# Designing a minibinder against a Corynebacterium DUF5318 protein

A tryptophan, lying on a strand among histidines and aliphatic side chains, is the landmark of this site. It belongs to a DUF5318 family protein from an unclassified Corynebacterium, of which the sequence below may be one domain. The binder is a 68-residue helical miniprotein. Every structure and outcome described here is a model's prediction, unverified by measurement.

Target: MSRSRVTVPLLPELLSDRARRALEIHHVGHDVGRARVLRQLRMGELRRRDICDAKPHLLHSADVLGDAVAGACPVCGRHRLRMIRWIHGVVLGEKSGTARNVREIRSVVDTFLDDADASADSQEMSIHTVEVCLGCKWNYLLAEDILRVQQ

Starting binder: GKKEKYKELNRIFEEIYKEFLEKNPGITVRKSFSVFMELYPVEKKLIEKGEFDPEKARKEIKEVIEKN

Here is the predicted structure of the unmutated complex.
């Protein structure tokens, strides 16, 4: 039984060899919380309206920039799941707080490494991985990856 | 310049997010992300208009996180 999408690339698989060597990656997964919310829905402790609440900006970002995810939405059963990544980091300047598709992640991280070498600011960035259903507005933060320049 | 204001905004979000996660592990991560998605564009627009106020931004972001 597959609860997580095996076809969704893990973050290290998206990075360049340079980035993998230069960065320490701390991964925070939220699979337990996701399972608990879905169980609460099945048991009637939550209603769809309590969890199918993706706001317009998130839905639009997922629609335009999100990557298609194999498999059905765990709430509505439609094949409308998208994965979107949200980046954050002091050094990222105006790029911080934006959504990125999978093809952009390698470039963003390599640019982060270039900029961190030139800056006295924090040498850390994070990537938030979110699943969104365009059909029913289910959304969940699947994982956070904190990338720190080693040494 | 605008570059430094963006960095300052990023520090504010980072500090508030880390503080919130320390006090509320797991169950409230969804709320914090929602705040990032909704409030970042608002504050960036203020930076572009020359109206960004770090103290007001910090208060507003904290209030929204604590309400949700």
């Amino acid at each position: 039984m597959s609860r997580s999408r095996v076809t969704v690339p893990l973050l290290p698989e998206l990075l360049s060899d340079r980035a993998r060597r230069a960065l320490e990656i701390h991964h925070v997964g939220h699979d337990v919380g996701r399972a608990r919310v879905l169980r609460q829905l099945r048991m009637g402790e939550l209603r769809r309206r309590d969890i199918c609440d993706a706001k317009p900006h998130l839905l639009h970002s997922a629609d335009v920039l999100g990557d298609a995810v194999a498999g059905a939405c765990p709430v509505c059963g439609r094949h409308r799941l998208r994965m979107i990544r949200w980046i954050h980091g002091v050094v990222l300047g105006e790029k911080s707080g934006t959504a990125r598709n999978v093809r952009e992640i390698r470039s963003v991280v390599d640019t982060f490494l270039d900029d961190a070498d030139a800056s006295a600011d924090s040498q850390e960035m994070s990537i938030h991985t979110v699943e969104v259903c365009l059909g029913c507005k289910w959304n969940y933060l699947l994982a956070e990856d904190i990338l720190r320049v080693q040494q | 310049g605008k570059k430094e204001k963006y960095k300052e905004l990023n520090r504010i979000f980072e500090e508030i997010y880390k503080e919130f996660l320390e006090k509320n592990p797991g169950i409230t991560v969804r709320k914090s992300f929602s705040v990032f998605m909704e409030l970042y564009p608002v504050e960036k627009k203020l930076i572009e208009k020359g109206e960004f106020d770090p103290e007001k931004a910090r208060k507003e972001i904290k209030e929204v996180i604590e309400k949700n």

The binder's first helix lies against target residues 88 to 94, and its second crosses the strands around target Trp86. Each variant is made from the best design so far and compared with it. Substituted residues always belong to the binder, and the partners they touch belong to the target.

## The strand face around Trp86

The first variant is K7R+F33M. Lys7 rests on target Val90 and forms a salt bridge with Asp121, while Phe33 lies against Leu58, Trp86 and Val130. Should these substitutions be made, recognition of the target is predicted to improve, and both are carried forward. Arg7 keeps the bridge and also reaches Val91, and Met33 settles on Trp86, His128 and Leu141. Longer reach or greater flexibility could help, but the two effects cannot be separated.

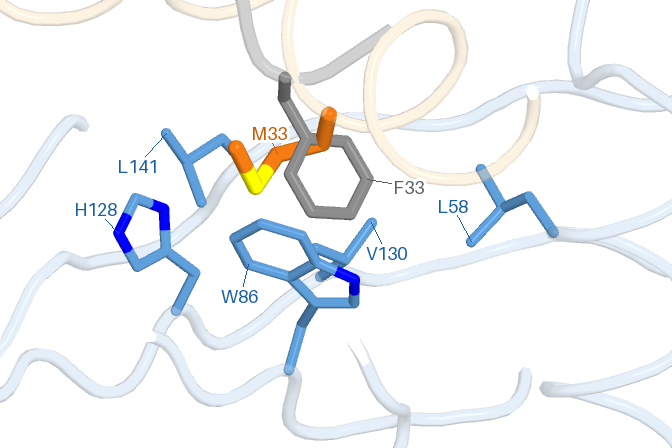
F33M near target Trp86, His128 and Leu141, with the old side chain gray, the new one orange and target residues blue. Throughout, dashed lines are the polar contacts of just the one model drawn; some don't hold up in repeat predictions, and the text doesn't count them.

Next is R7A+N10D+Y17D+Y40H. Arg7 covers target Val90 and Val91, Asn10 hydrogen-bonds to the backbone at Gly89, Val90 and Gly93, Tyr17 meets His128 and Glu144, and Tyr40 touches Trp86, His88, Ser96 and Gly97. The set renders the binder far less potent in prediction and is dropped. The model cannot place it reliably, plausibly because so much contact surface disappears at once.

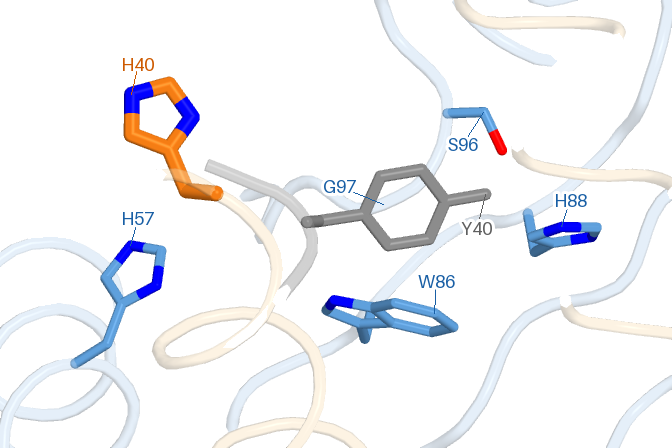
Y40H, overlaid on the earlier pose, near target Trp86, His88 and Ser96.

In R30H+M33W+F36M+I61L, Arg30 starts out paired with target Asp53, Met33 and Phe36 both touch Trp86, and Ile61 has no lasting contact. The combination boosts predicted affinity and becomes the best design so far. Binder His30 hydrogen-bonds to Asp53 and the Asn139 backbone while nestling against Ile51 and Tyr140. Trp33 spans Trp86, His128, Val130 and Leu141, whereas Met36 only grazes His128 and Leu61 stays off the target. The broad indole and the ring that can both pack and hydrogen-bond are plausible contributors, though neither is isolated.

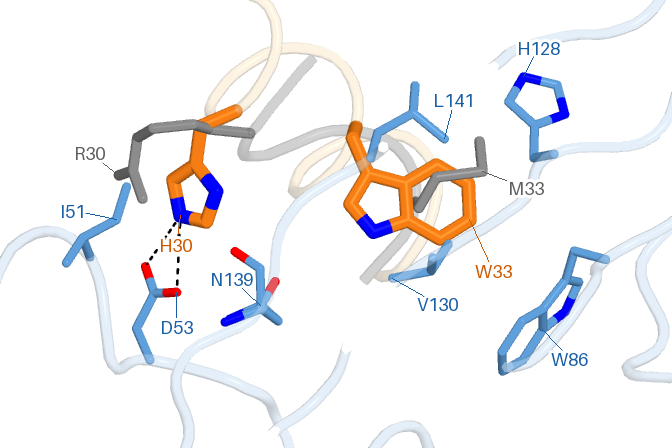
R30H and M33W near target Asp53, Trp86, Val130 and Asn139.

## The first helix and Val90

N10F+E43D replaces Asn10, with its hydrogen bonds to the target backbone, and Glu43, which has no regular partner. With this pair, recognition is expected to deteriorate sharply, so it is discarded. The binder adopts a different pose, with Phe10 against Val90, Gly93, Glu94 and Ser96. A phenyl ring cannot donate a hydrogen bond, which may leave this stretch of backbone unanchored.

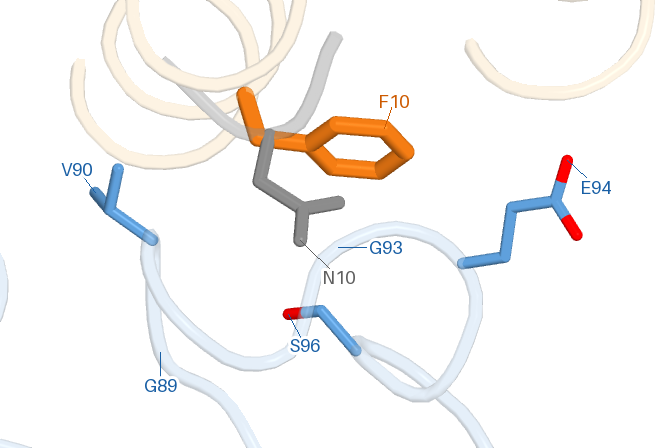
N10F near target Val90, Gly93 and Ser96.

R7Y+F13Y+M37H+K44H alters both helices. Arg7 now bridges to target Asp117, Phe13 leans on His88, Met37 touches His57, Leu58 and Trp86, and Lys44 is unengaged. The set renders the binder less potent in the model and is not kept. Tyr7 retains the valines without the salt bridge, Tyr13 stays on His88, and His37 loses His57. These losses may outweigh the new bonds from His44 to the Ser96 and Gly97 backbone.

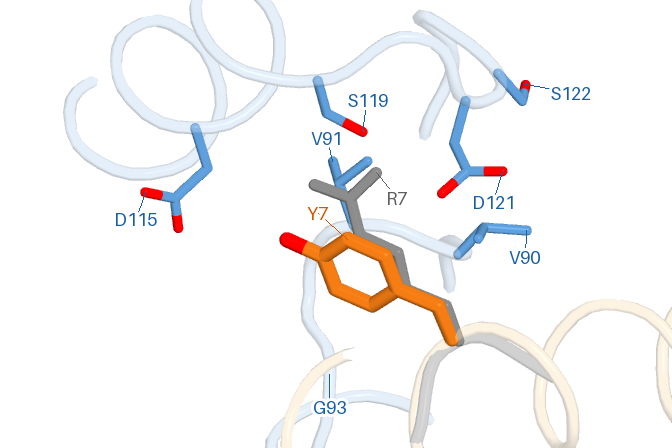
R7Y near target Val90, Val91 and Gly93.

N10D+I47V changes the backbone-binding Asn10 and shortens Ile47, which touches target Glu94. The pair severely compromises predicted affinity and is set aside. No dependable pose emerges. Aspartate has the shape of asparagine but no side-chain donor, and its charge would probably sit poorly against backbone carbonyls. Val47 may also contribute.

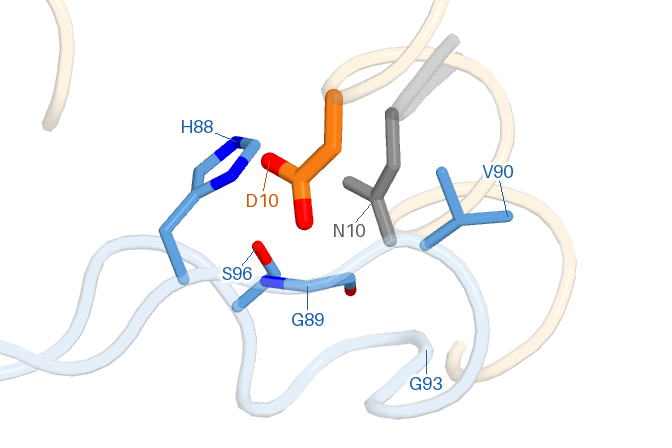
N10D, overlaid on the earlier pose, near target Gly89, Val90 and Gly93.

N10S+V29Y+E38Y+Y40L involves Asn10 again, along with Val29 on target His30, Tyr140 and Leu141, Glu38 at the edge of Lys55, and Tyr40 on Trp86, His88 and Gly97. Should all four be made, modelled recognition falls steeply, and none is retained. The binder's placement is uncertain. Serine may be too short to reach the backbone, and leucine lacks tyrosine's flat face, but no single cause can be assigned.

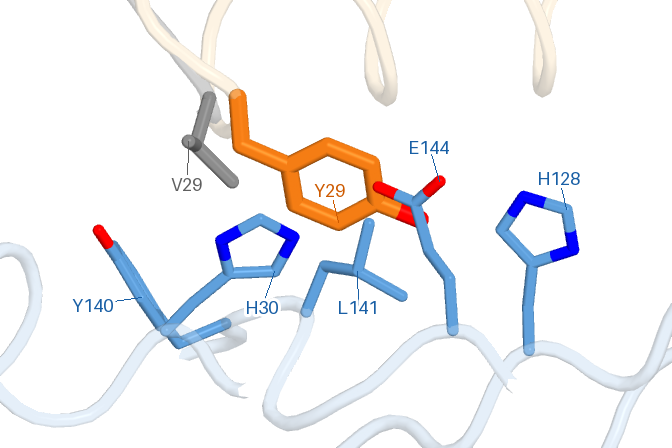
V29Y, overlaid on the earlier pose, near target His30, Tyr140 and Leu141.

R7L+F13R removes the arginine that links target Val90, Val91 and Asp117, and the ring that rests on His88. This renders the binder less potent, by prediction, and the pair is dropped. Leu7 only brushes Val90 and Gly93. Arg13 hydrogen-bonds to Ser96, while binder Asn10 loses its bond to Gly89. Leucine probably lacks both the reach and the charge that suit position 7.

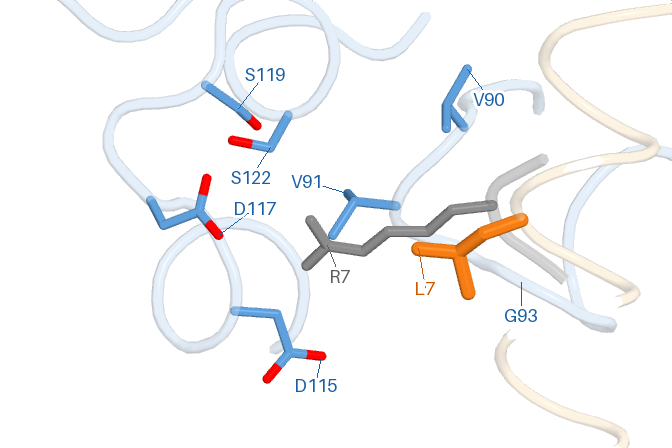
R7L near target Val90, Val91 and Asp117.

Y6L+R7K changes Tyr6, which lies on target Gly93 and Glu94, together with the salt-bridging Arg7. The pair leaves predicted affinity about the same, so the best design so far stands. Leu6 touches the same partners, and Lys7 keeps Val90 and Asp117 but not Val91. This suggests that position 6 needs no ring and that either long, basic residue can serve at 7.

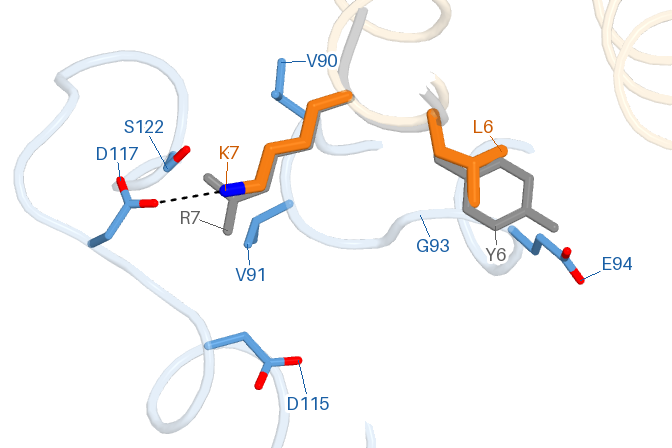
R7K and Y6L near target Val90, Gly93, Glu94 and Asp117.

R7S+V29L shortens that same arginine and enlarges Val29, which sits against target His30, Tyr140 and Leu141. If both are made, recognition is predicted to deteriorate, and neither is adopted. Ser7 bonds to the Val90 backbone but gives up the packing and the salt bridge. Leu29 keeps its partners, yet the neighboring binder His30 loses Asn139, so either end of the interface could be responsible.

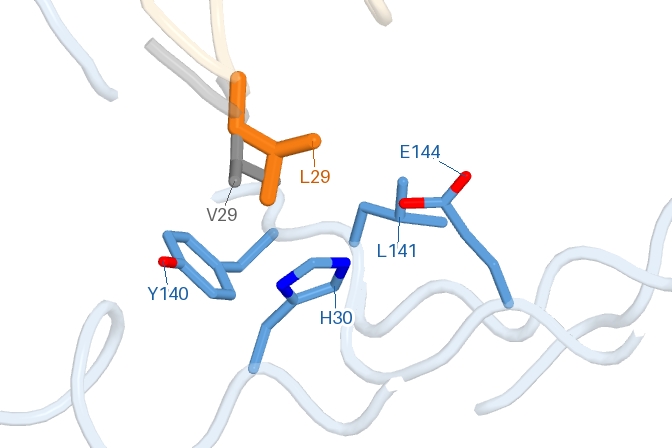
V29L near target His30, Tyr140 and Leu141.

## The surface around His88

E14D+Y40D acts on two neighbors of target His88: Glu14 hydrogen-bonds to it, and Tyr40 covers it along with Trp86 and Gly97. The pair renders the binder much less potent in the model and is discarded. There is no trustworthy pose to inspect. A small, charged aspartate probably cannot replace a ring on this surface, and Asp14 may fall short of the histidine.

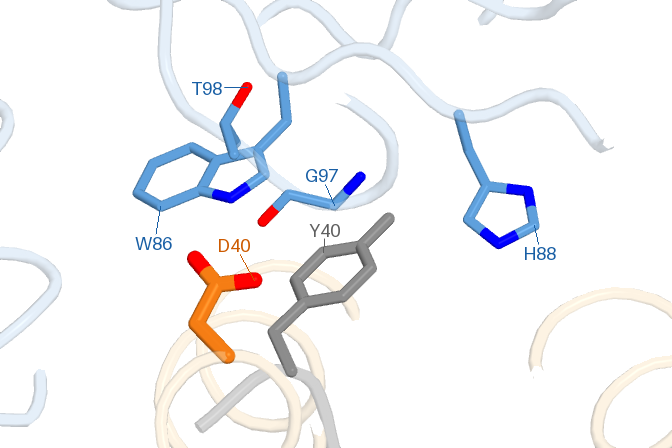
Y40D, overlaid on the earlier pose, near target Trp86, His88 and Gly97.

In R11K+F13A+K44E+I47N, Arg11 begins against target Val90 and bridged to Asp121, Phe13 on His88, Ile47 on Glu94, and Lys44 without a stable partner. The set compromises computed affinity and is not carried forward. Lys11 preserves arginine's contacts, but Ala13, Glu44 and Asn47 make no persistent ones, and binder Tyr40 loses Trp86. Thinner packing seems a likelier cause than the exchange at 11.

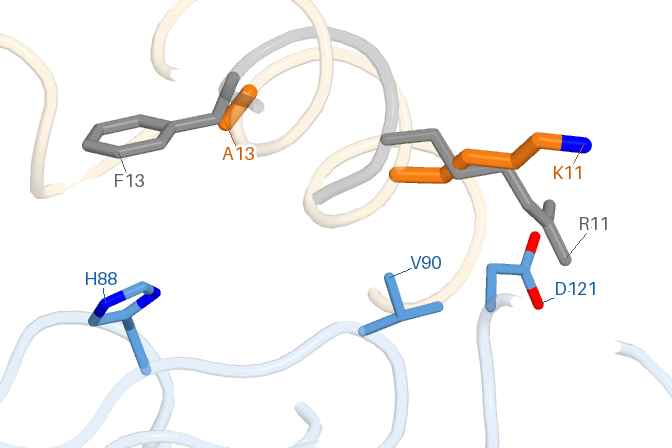
R11K and F13A near target His88, Val90 and Asp121.

F13E+E14L+Y40F+E43S changes Phe13, Glu14 and Tyr40, all touching target His88, plus the unengaged Glu43. Should these be made, recognition is expected to continue essentially unaltered, and the best design so far stays. Glu13 now hydrogen-bonds to His88 while Leu14 packs against it, so the two positions appear to trade roles. Phe40 keeps tyrosine's partners, suggesting that the ring matters more than the hydroxyl.

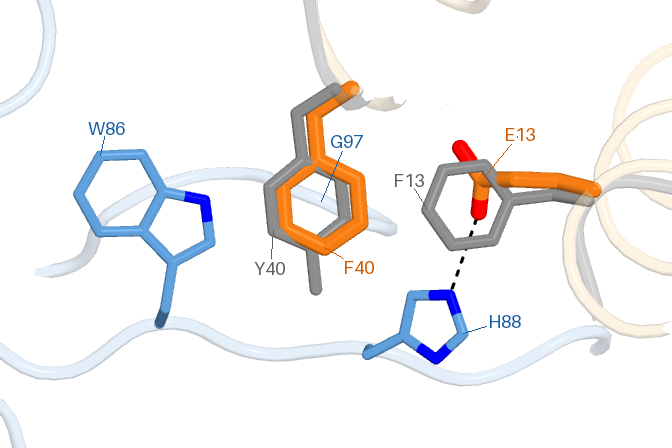
Y40F and F13E near target Trp86, His88 and Gly97.

Y6W+N10Y+W33F+Y40S replaces Tyr6 on target Gly93 and Glu94, Asn10 on the nearby backbone, and Trp33 and Tyr40 on Trp86. It renders the binder far less potent in prediction and is dropped. The model finds no convincing placement. Shrinking both residues over Trp86 may be costly, and Tyr10 may hold its donor in the wrong place, but these effects are entangled.

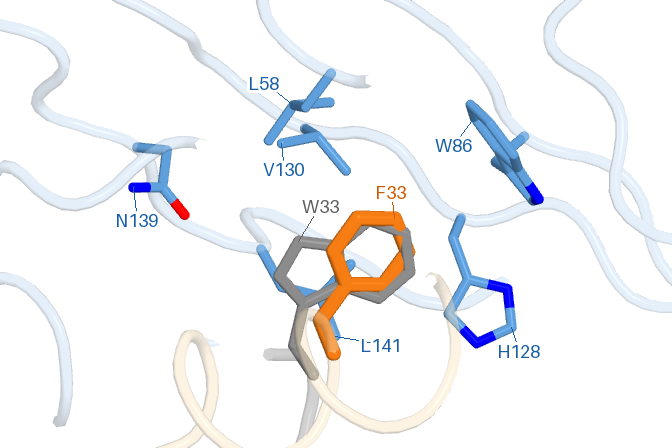
W33F near target Trp86, His128, Val130 and Leu141.

## From Asp121 to Gly93

R7G+R11D removes two arginines that flank target Val90 and pair with Asp117 and Asp121, respectively. The pair greatly compromises predicted affinity and is not kept. Gly7 hardly reaches Val90, and Asp11 touches it without a salt bridge. An acid near the target's aspartates is probably repelled, and glycine may also loosen the helix.

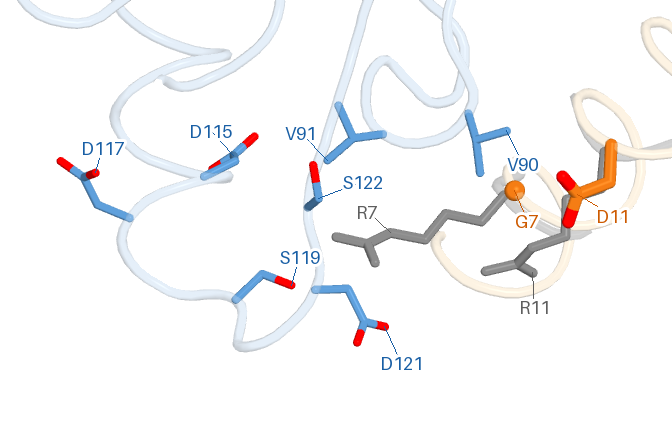
R7G and R11D near target Val90, Asp117 and Asp121.

R11I+I47V changes Arg11, on target Val90 and Asp121, and Ile47, on Glu94. With both in place, modelled recognition deteriorates greatly, and the variant is set aside. Ile11 keeps only Val90, and Val47 leaves the target. The pose shifts, and binder Arg7 loses Val91 and Asp117. The charge at 11 may help position the helix, although Val47 again clouds the attribution.

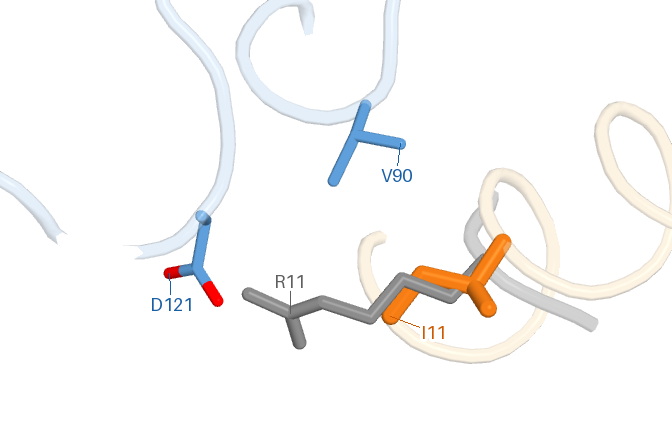
R11I near target Val90 and Asp121.

N10W+F20Y replaces Asn10, bonded to the target backbone at Gly89, Val90 and Gly93, and Phe20, which has no lasting contact. The pair renders the binder more potent in prediction, and both substitutions are kept. Trp10 packs against His88, Val90, Gly93 and Ser96 and retains a hydrogen bond to the Gly93 backbone. Unlike phenylalanine, tryptophan combines a broad ring with an NH donor, which may explain its fit. Tyr20 stays off the target, though an indirect effect remains possible.

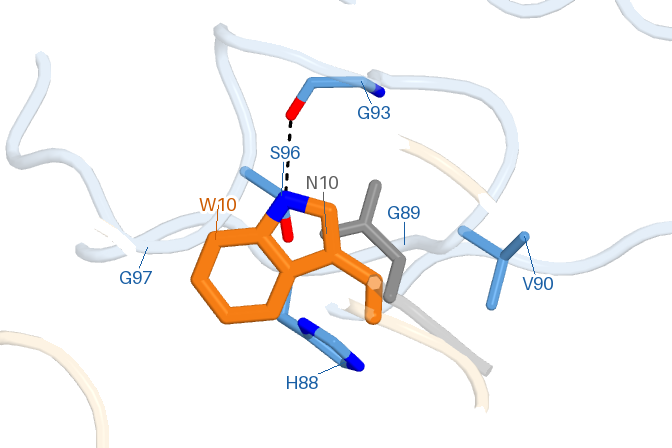
N10W near target His88, Val90, Gly93 and Ser96.

## What the target asks of a binder

That last variant is the best overall and is predicted to bind far better than the start, with a confidently modelled interface. Relative to the starting binder, it carries K7R+N10W+F20Y+R30H+F33W+F36M+I61L.

Final binder: GKKEKYRELWRIFEEIYKEYLEKNPGITVHKSWSVMMELYPVEKKLIEKGEFDPEKARKELKEVIEKN

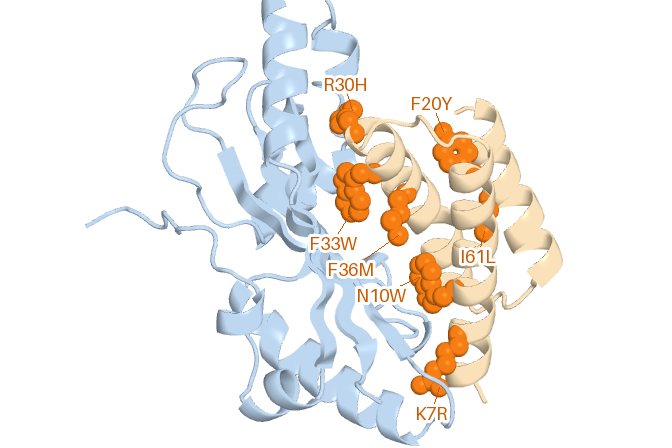
The final complex, with the target pale blue, the binder pale orange and side chains that differ from the start as orange spheres.

On the binder's second helix, the predictions favor broad nonpolar coverage of target Trp86: tryptophan at 33, methionine at 37, and tyrosine or phenylalanine at 40. Histidine at 30 suits the polar edge formed by target Asp53 and Asn139.

On the first helix, they favor a well-placed hydrogen-bond donor at 10, preferably tryptophan, facing target Gly93. Positions 13 and 14 appear to do best when they share packing and hydrogen bonding to target His88. Long, basic residues are favored at 7 and 11, beside target Val90 and the aspartates. In the final model, however, these arginines are seen only packing, and the salt bridge runs from binder Lys3 to target Asp115.

The predictions disfavor uncharged residues at 7, acidic or branched ones at 11, aspartate, serine, phenylalanine or tyrosine at 10, and loss of the six-membered ring at 40. Valine at 47 is also suspect. Every variant combines several substitutions, so each of these preferences remains an inference.